Client: The target is the bacterial molybdopterin synthase sulfur carrier subunit: MSRIAARGMITVDVRFFAVLRERAGGERRRVELPGGSTVAALRAHLRERLPELPEGYAVAVGRAYAASEHVLEDGDEVALIPPVSGG

The starting design is a 92-residue minibinder: EVRYKKEIIGGNEVYVAESPEAEELRELLRRVAPNANLLMEQQKGERIVWYLAMEREEMEEFIRKAGERFEIVRKEVFEIKNGVMVMLELRR

Modelled complex:
Amino acid sequence: MSRIAARGMITVDVRFFAVLRERAGGERRRVELPGGSTVAALRAHLRERLPELPEGYAVAVGRAYAASEHVLEDGDEVALIPPVSGG
Amino acid sequence: EVRYKKEIIGGNEVYVAESPEAEELRELLRRVAPNANLLMEQQKGERIVWYLAMEREEMEEFIRKAGERFEIVRKEVFEIKNGVMVMLELRR
């Protein structure tokens, strides 16, 4: 699907690893976003609803890291990975 | 204190721990799970924490083989369309 978010709402399946699970209150959350939303939009959504999540977590979509500009699709499987601390 | 170096694994840049334990585990991973993407590696003392995206069958074989020399302290697995996303905590 190209450049135009014409599909209304999408749903992404967000999974929280390790310490993020505790901060999110569970290991899984389904998130509805407007079509055309990016990972940046997902981060903003989660910051608003789950303010105890630390900033700086990594986002993986499918089998790879996703940049903030990555456009999400309906049914995407998203994992949040705690930031690396120390070294 | 564990030192890290940058490696390219599966075409991705990842920081990996410079320790014999981590090297042994990465060698095993390459051998039994060649399609795995190592997303993050962190070592905290004797524990090595991995985040991976891989095929379920490769995950199962890796865990079986790694368990011969390492303890699987914790495992979190999420099913995805093209395999699994998994967190493993291991120690010798």

How does it sit?

Consultant: Its strands cover target Phe17 and Ile81, its loops reach target Arg63 and Glu77, and its Glu76 pairs with target Arg21. Every structure and binding verdict here is computed, not measured.

Client: Take the binder replacements Asn37→Asp, Met54→Leu and Met85→Trp. Asn37 hydrogen-bonds to target Arg63's backbone, Met54 grazes that arginine, and Met85 lies against target Phe17 and Ala79. Is predicted affinity enhanced?

Consultant: Yes, and all three carry forward. Asp37 forms a salt bridge with target Arg63, while Leu54 stays peripheral. Trp85 spans target Arg15, Phe17, Gly62 and Glu77 through Ala79, hydrogen-bonding to Gly62's backbone. Both the charge pair and the broad ring plausibly help.

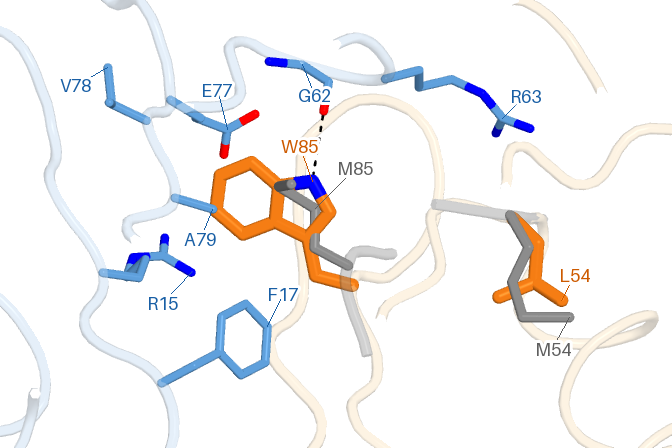
Met85→Trp and Met54→Leu near target Phe17, Gly62 and Arg63, with old side chains gray, new ones orange and target residues blue. In every panel, a dashed line is a polar contact in that particular model; the discussion ignores those that don't recur across predictions.

Client: Asn35→Ser, Lys81→Arg and Trp85→Asp? Asn35's backbone bonds to target Arg63, Lys81 meets target Gly75 and Glu77, and Trp85 covers that broad patch. Stronger or weaker?

Consultant: Weaker, by prediction. Ser35 keeps the backbone bond, and Arg81 and Asp85 gain salt bridges to target Glu77 and Arg15, respectively. These probably cannot repay the lost tryptophan packing.

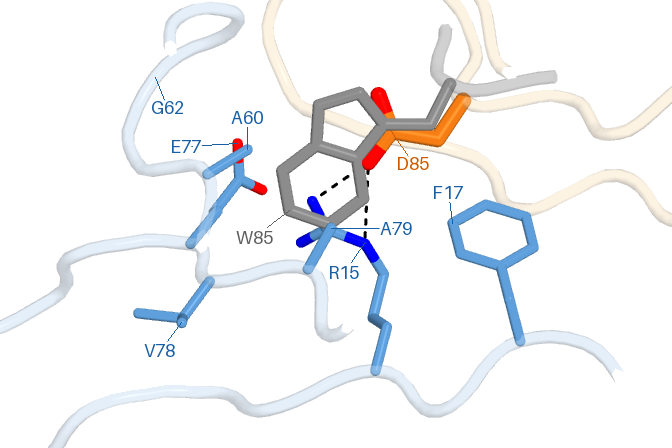
Trp85→Asp near target Arg15, Phe17 and Ala79.

Client: Is Lys81→Asn alone, at that contact with target Gly75 and Glu77, likely to gain or lose affinity?

Consultant: Likely neither; predicted affinity holds, so lysine stays. Asn81 drops the bond to target Gly75 but adds one to Glu77. Its backbone bond to that glutamate survives, which may explain the tolerance.

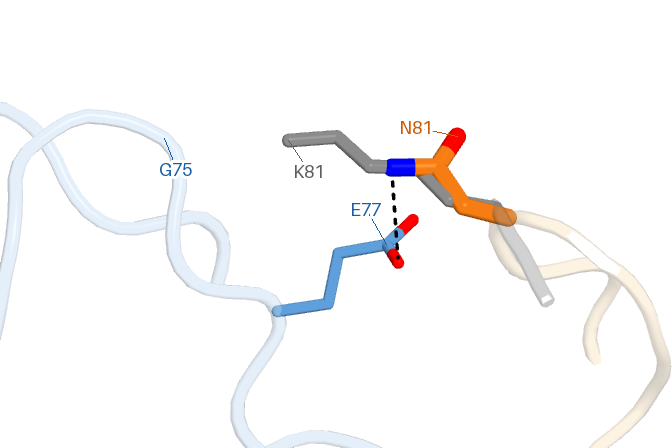
Lys81→Asn beside target Gly75 and Glu77.

Client: What do Ala53→Asn, Leu54→Met and Glu55→Leu do to the interaction? Ala53 nestles against target Arg63 with a backbone bond, Leu54 brushes it, and Glu55 pairs with its charge.

Consultant: They are predicted to loosen it. Asn53 hydrogen-bonds to target Arg63, but binder positions 54 and 55 disengage, and the backbone bonds from 53 and 82 disappear. Disturbing this network probably accounts for the loss.

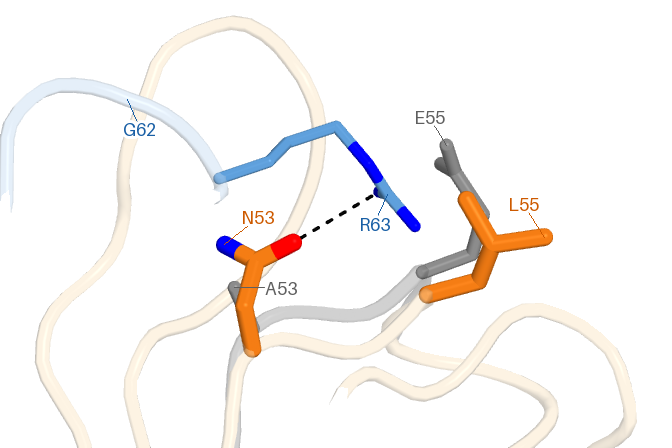
Ala53→Asn and Glu55→Leu beside target Gly62 and Arg63.

Client: Binder Arg74 only skims target Ala18. Does Arg74→Gln enhance affinity over the best design so far?

Consultant: No, computed affinity is comparable, and arginine stays. Gln74 makes no lasting contact, suggesting this position contributes little.

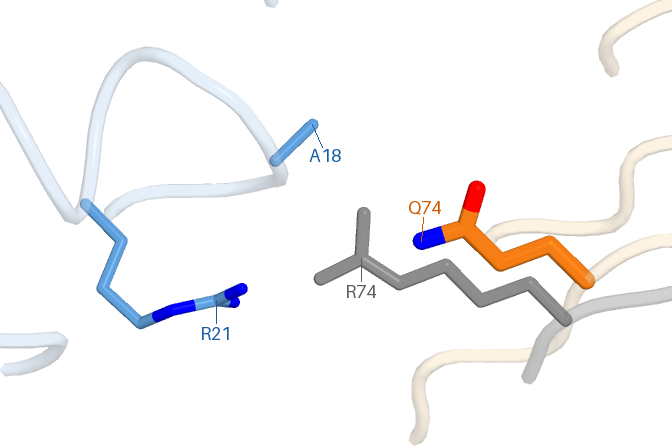
Arg74→Gln near target Ala18 and Arg21.

Client: And Asn82→Gln, where the binder's backbone bonds to target Arg63: stronger or weaker?

Consultant: Stronger in the prediction, so it is kept. Gln82 retains that bond and also rests against the arginine, probably because its extra methylene adds reach.

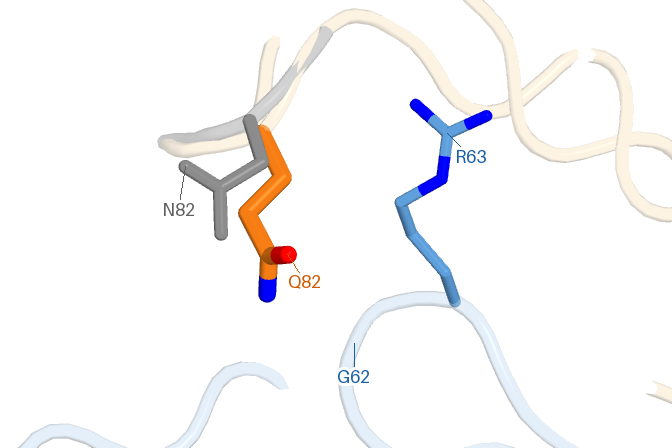
Asn82→Gln beside target Gly62 and Arg63.

Client: Would Asn35→Lys, Gln42→Ser and Glu76→Asp gain or lose affinity? Asn35 bonds to target Arg63 and Gln42 touches target Val84. Glu76 engages target Phe17, Arg21 and the Ala18 backbone.

Consultant: The variant is expected to lose affinity. Lys35 and Ser42 preserve their contacts, but Asp76 keeps only the salt bridge to target Arg21. Aspartate seems too short to serve all three partners.

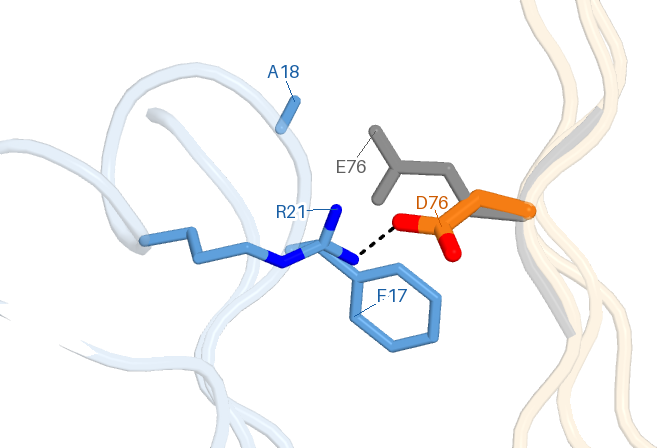
Glu76→Asp near target Phe17, Ala18 and Arg21.

Client: How do Asn12→Gln, Lys44→Gln and Lys81→Arg affect the interaction? Asn12 contacts target Arg63 through Tyr65, Lys44 grazes target Gly86, and Lys81 holds target Gly75 and Glu77.

Consultant: The modelled interaction holds, and none is adopted. Gln12 keeps the same partners, Gln44 bonds to target Ser85, and Arg81 adds a salt bridge with target Glu77. Such polar gains may barely repay the cost of shedding water.

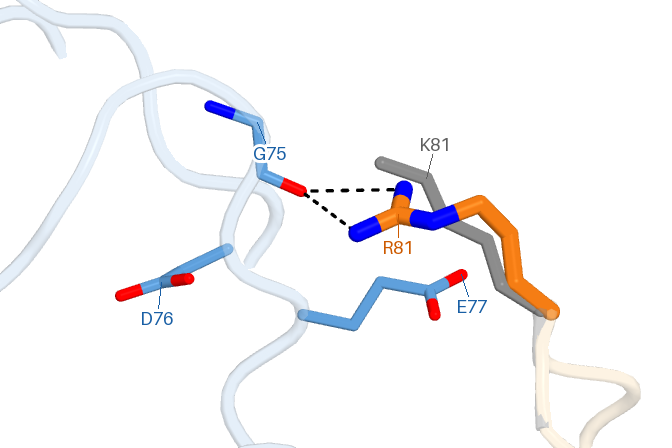
Lys81→Arg near target Gly75, Asp76 and Glu77.

Client: Does Glu76→Trp enhance affinity, replacing the acid that meets target Phe17, Ala18 and Arg21?

Consultant: No, predicted affinity is greatly diminished. Trp76 leans on target Phe17, Arg21 and Glu27, but loses the salt bridge and the hydrogen bond. Together with the aspartate variant, this suggests the site needs both charge and reach.

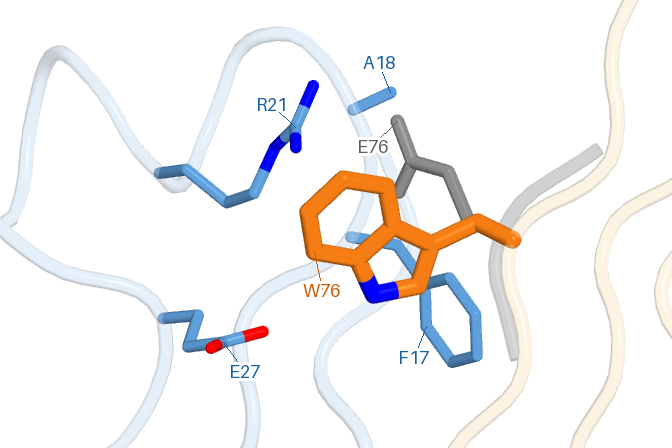
Glu76→Trp near target Phe17, Arg21 and Glu27.

Client: Lys44→Phe changes a residue that hardly reaches target Gly86. Stronger or weaker?

Consultant: Neither; predicted binding is about equal, so lysine remains. Phe44 merely brushes target Ser85, apparently finding nowhere to bury its ring.

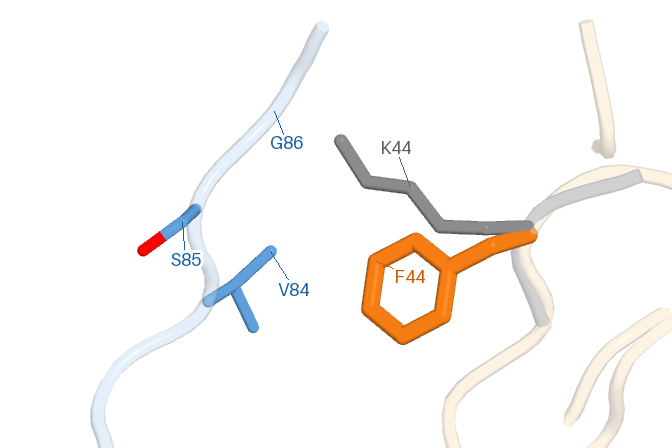
Lys44→Phe near target Val84, Ser85 and Gly86.

Client: Consider Asp37→Gln, Glu55→Arg and Phe78→His. Asp37 pairs with target Arg63, Glu55 now just skims it, and Phe78 covers target Arg15, Phe16, Phe17 and Glu27. Gain or loss?

Consultant: A predicted loss of affinity. Gln37 touches target Arg63 without a salt bridge, Arg55 has no steady partner, and His78 loses target Phe16. Binder Ala53 and Gln82 also lose their backbone bonds to Arg63. Removing negative charge near that arginine may hurt, though the histidine could contribute.

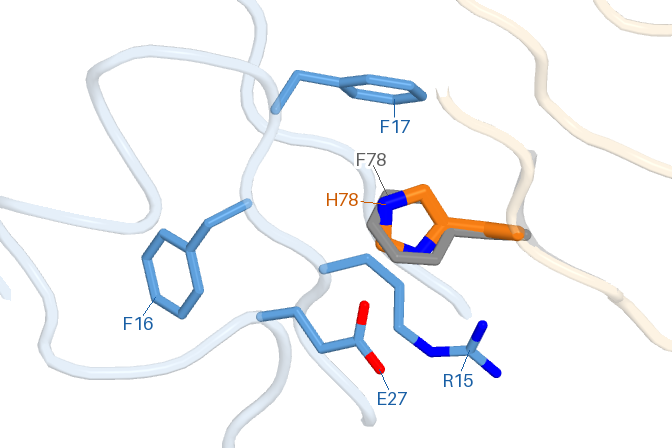
Phe78→His near target Arg15, Phe16, Phe17 and Glu27.

Client: What do Phe78→Met, Lys81→Arg and Trp85→Phe do? Both old rings press on target Arg15 and Phe17, and Lys81 adjoins target Glu77.

Consultant: They sharply loosen the predicted interaction. Met78 gives up target Phe16 and Glu27. Phe85 loses target Arg15, Glu77 and Val78, and lacks the ring NH to bond with target Gly62. Arg81 keeps the lysine's contacts, so reduced aromatic coverage is the likelier cause.

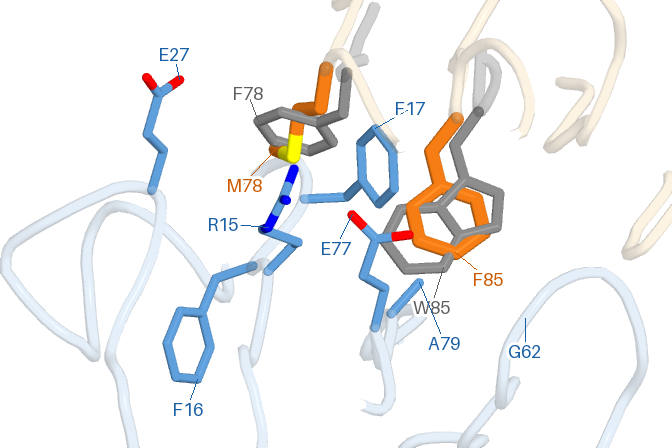
Trp85→Phe and Phe78→Met around target Arg15, Phe17 and Gly62.

Client: Binder Val86 has only a glancing contact with target Phe17. Does Val86→Tyr enhance affinity?

Consultant: No, computed affinity is diminished. Tyr86 makes the same marginal contact, so the contacts leave this unexplained.

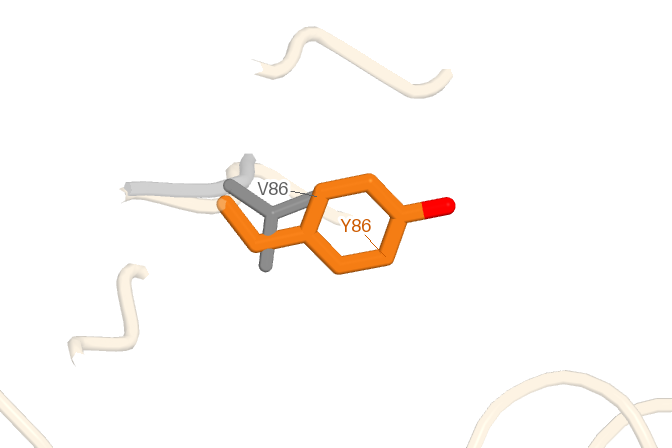
Val86→Tyr, with no target residue close enough to draw.

Client: Asp37→Val, Tyr51→Trp and Ile80→Lys: stronger or weaker? Asp37 pairs with target Arg63, Tyr51 sits on target Phe17, Ile81 and Pro82, and Ile80 touches target Glu77.

Consultant: Much weaker, as modelled. Val37 cannot form the salt bridge, Trp51 loses target Pro82, and Lys80 scarcely engages anything. Lost charge pairing and poorer fit probably combine, but their shares are unknown.

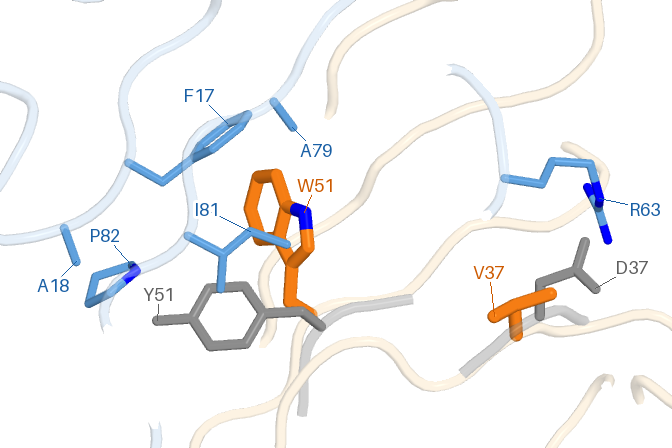
Tyr51→Trp and Asp37→Val near target Phe17, Arg63, Ile81 and Pro82.

Client: Would Met40→Val, Phe78→Tyr and Ile80→Phe gain or lose affinity? Met40 touches target Ile81 and Val84, Phe78 covers target Arg15 through Phe17 plus Glu27, and Ile80 meets target Glu77.

Consultant: A gain is predicted, making this the best design so far. Tyr78 adds a hydrogen bond to target Phe16's backbone, Phe80 spreads across target Gly62, Arg63 and Glu77, and Val40 keeps only target Ile81. The hydroxyl and the wider packing may both help, though neither is isolated.

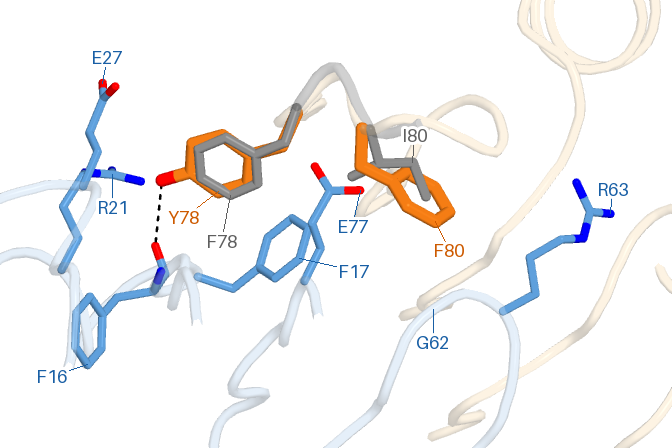
Phe78→Tyr and Ile80→Phe near target Phe16, Gly62, Arg63 and Glu77.

Client: What happens with Tyr78→Phe, Phe80→Ile and Trp85→Ala? Those rings collectively cover target Arg15 through Phe17, Gly62, Arg63 and Glu77 through Ala79.

Consultant: The computed interaction loosens greatly. Phe78 holds just target Arg15 and Phe17, Ile80 makes only faint contacts, and Ala85 has no steady partner. The first two restore residues tolerated earlier, so removing the tryptophan probably costs most.

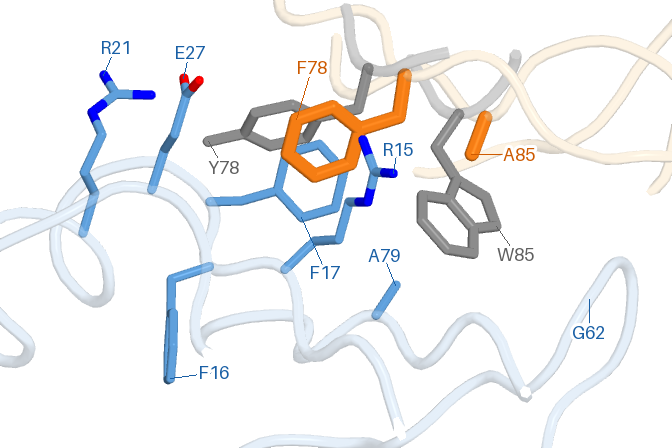
Tyr78→Phe and Trp85→Ala near target Arg15, Phe16, Phe17 and Ala79.

Client: Does Tyr78→Lys enhance affinity? The tyrosine lies against target Arg15 through Phe17 and Glu27, bonding to Phe16's backbone.

Consultant: No, predicted affinity is comparable, and tyrosine stays. Lys78 keeps that bond, runs along target Arg15 and Phe17, and pairs with target Glu27. Its long chain and charged tip apparently substitute for the ring and hydroxyl, despite the nearby positive charge of target Arg21.

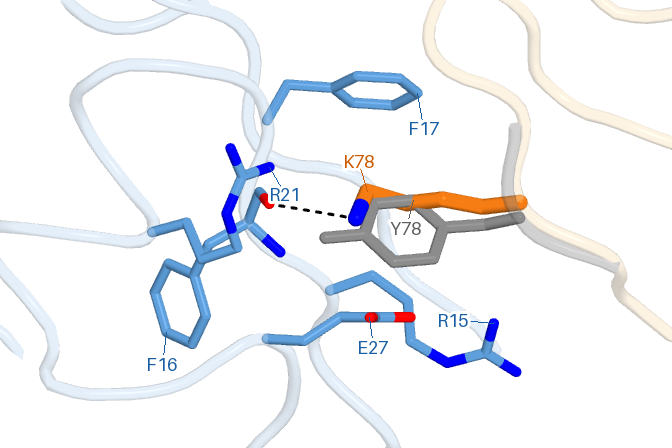
Tyr78→Lys near target Phe16, Arg21 and Glu27.

Client: Binder Leu39 rests on target Ala60, Ala64 and Ile81. Is binding stronger or weaker with Leu39→Phe?

Consultant: Neither; it is predicted to be about equal, so leucine stays. Phe39 adds target Arg63 and Tyr65, while binder Val40 loses target Ile81. The larger ring may rearrange the packing without improving it.

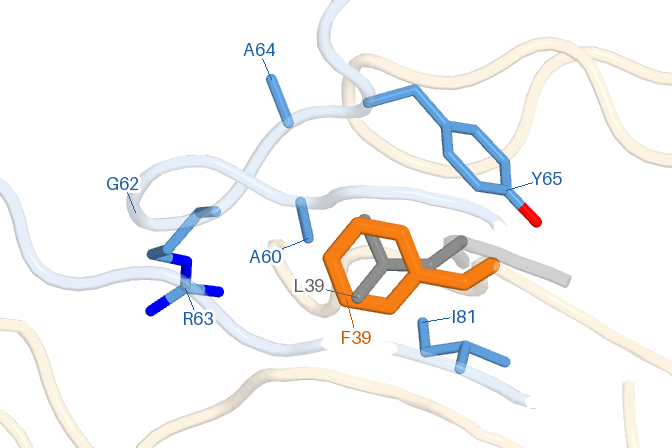
Leu39→Phe near target Ala60, Ala64, Tyr65 and Ile81.

Client: Which design comes out best overall?

Consultant: The one carrying Asn37→Asp, Met40→Val, Met54→Leu, Phe78→Tyr, Ile80→Phe, Asn82→Gln and Met85→Trp. Its interface is confidently modelled, and it is predicted to bind far better than the start: EVRYKKEIIGGNEVYVAESPEAEELRELLRRVAPNADLLVEQQKGERIVWYLALEREEMEEFIRKAGERFEIVRKEVYEFKQGVWVMLELRR

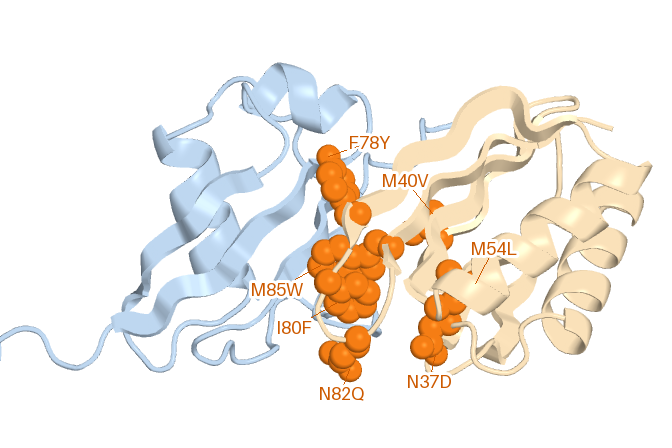
The whole final complex, target pale blue and binder pale orange, with side chains that differ from the start as orange spheres.

Client: What does this target want from a binder?

Consultant: The predictions favor broad packing around target Phe17, anchored by hydrogen bonds to the target's backbone. On the binder, that means tryptophan at 85, glutamate at 76 to reach target Ala18 and Arg21, and a side chain at 78 that both packs and donates a hydrogen bond, such as tyrosine or lysine. Around target Arg63, they favor binder Asp37, a small Ala53, Phe80 and Gln82, though of these only the glutamine's benefit is isolated.

They argue against shrinking binder Trp85, shortening or neutralizing Glu76, removing the acids facing target Arg63, or putting tyrosine at binder position 86. The replacements tried at binder positions 39, 44, 74 and 81 offer no evident gain in predicted binding.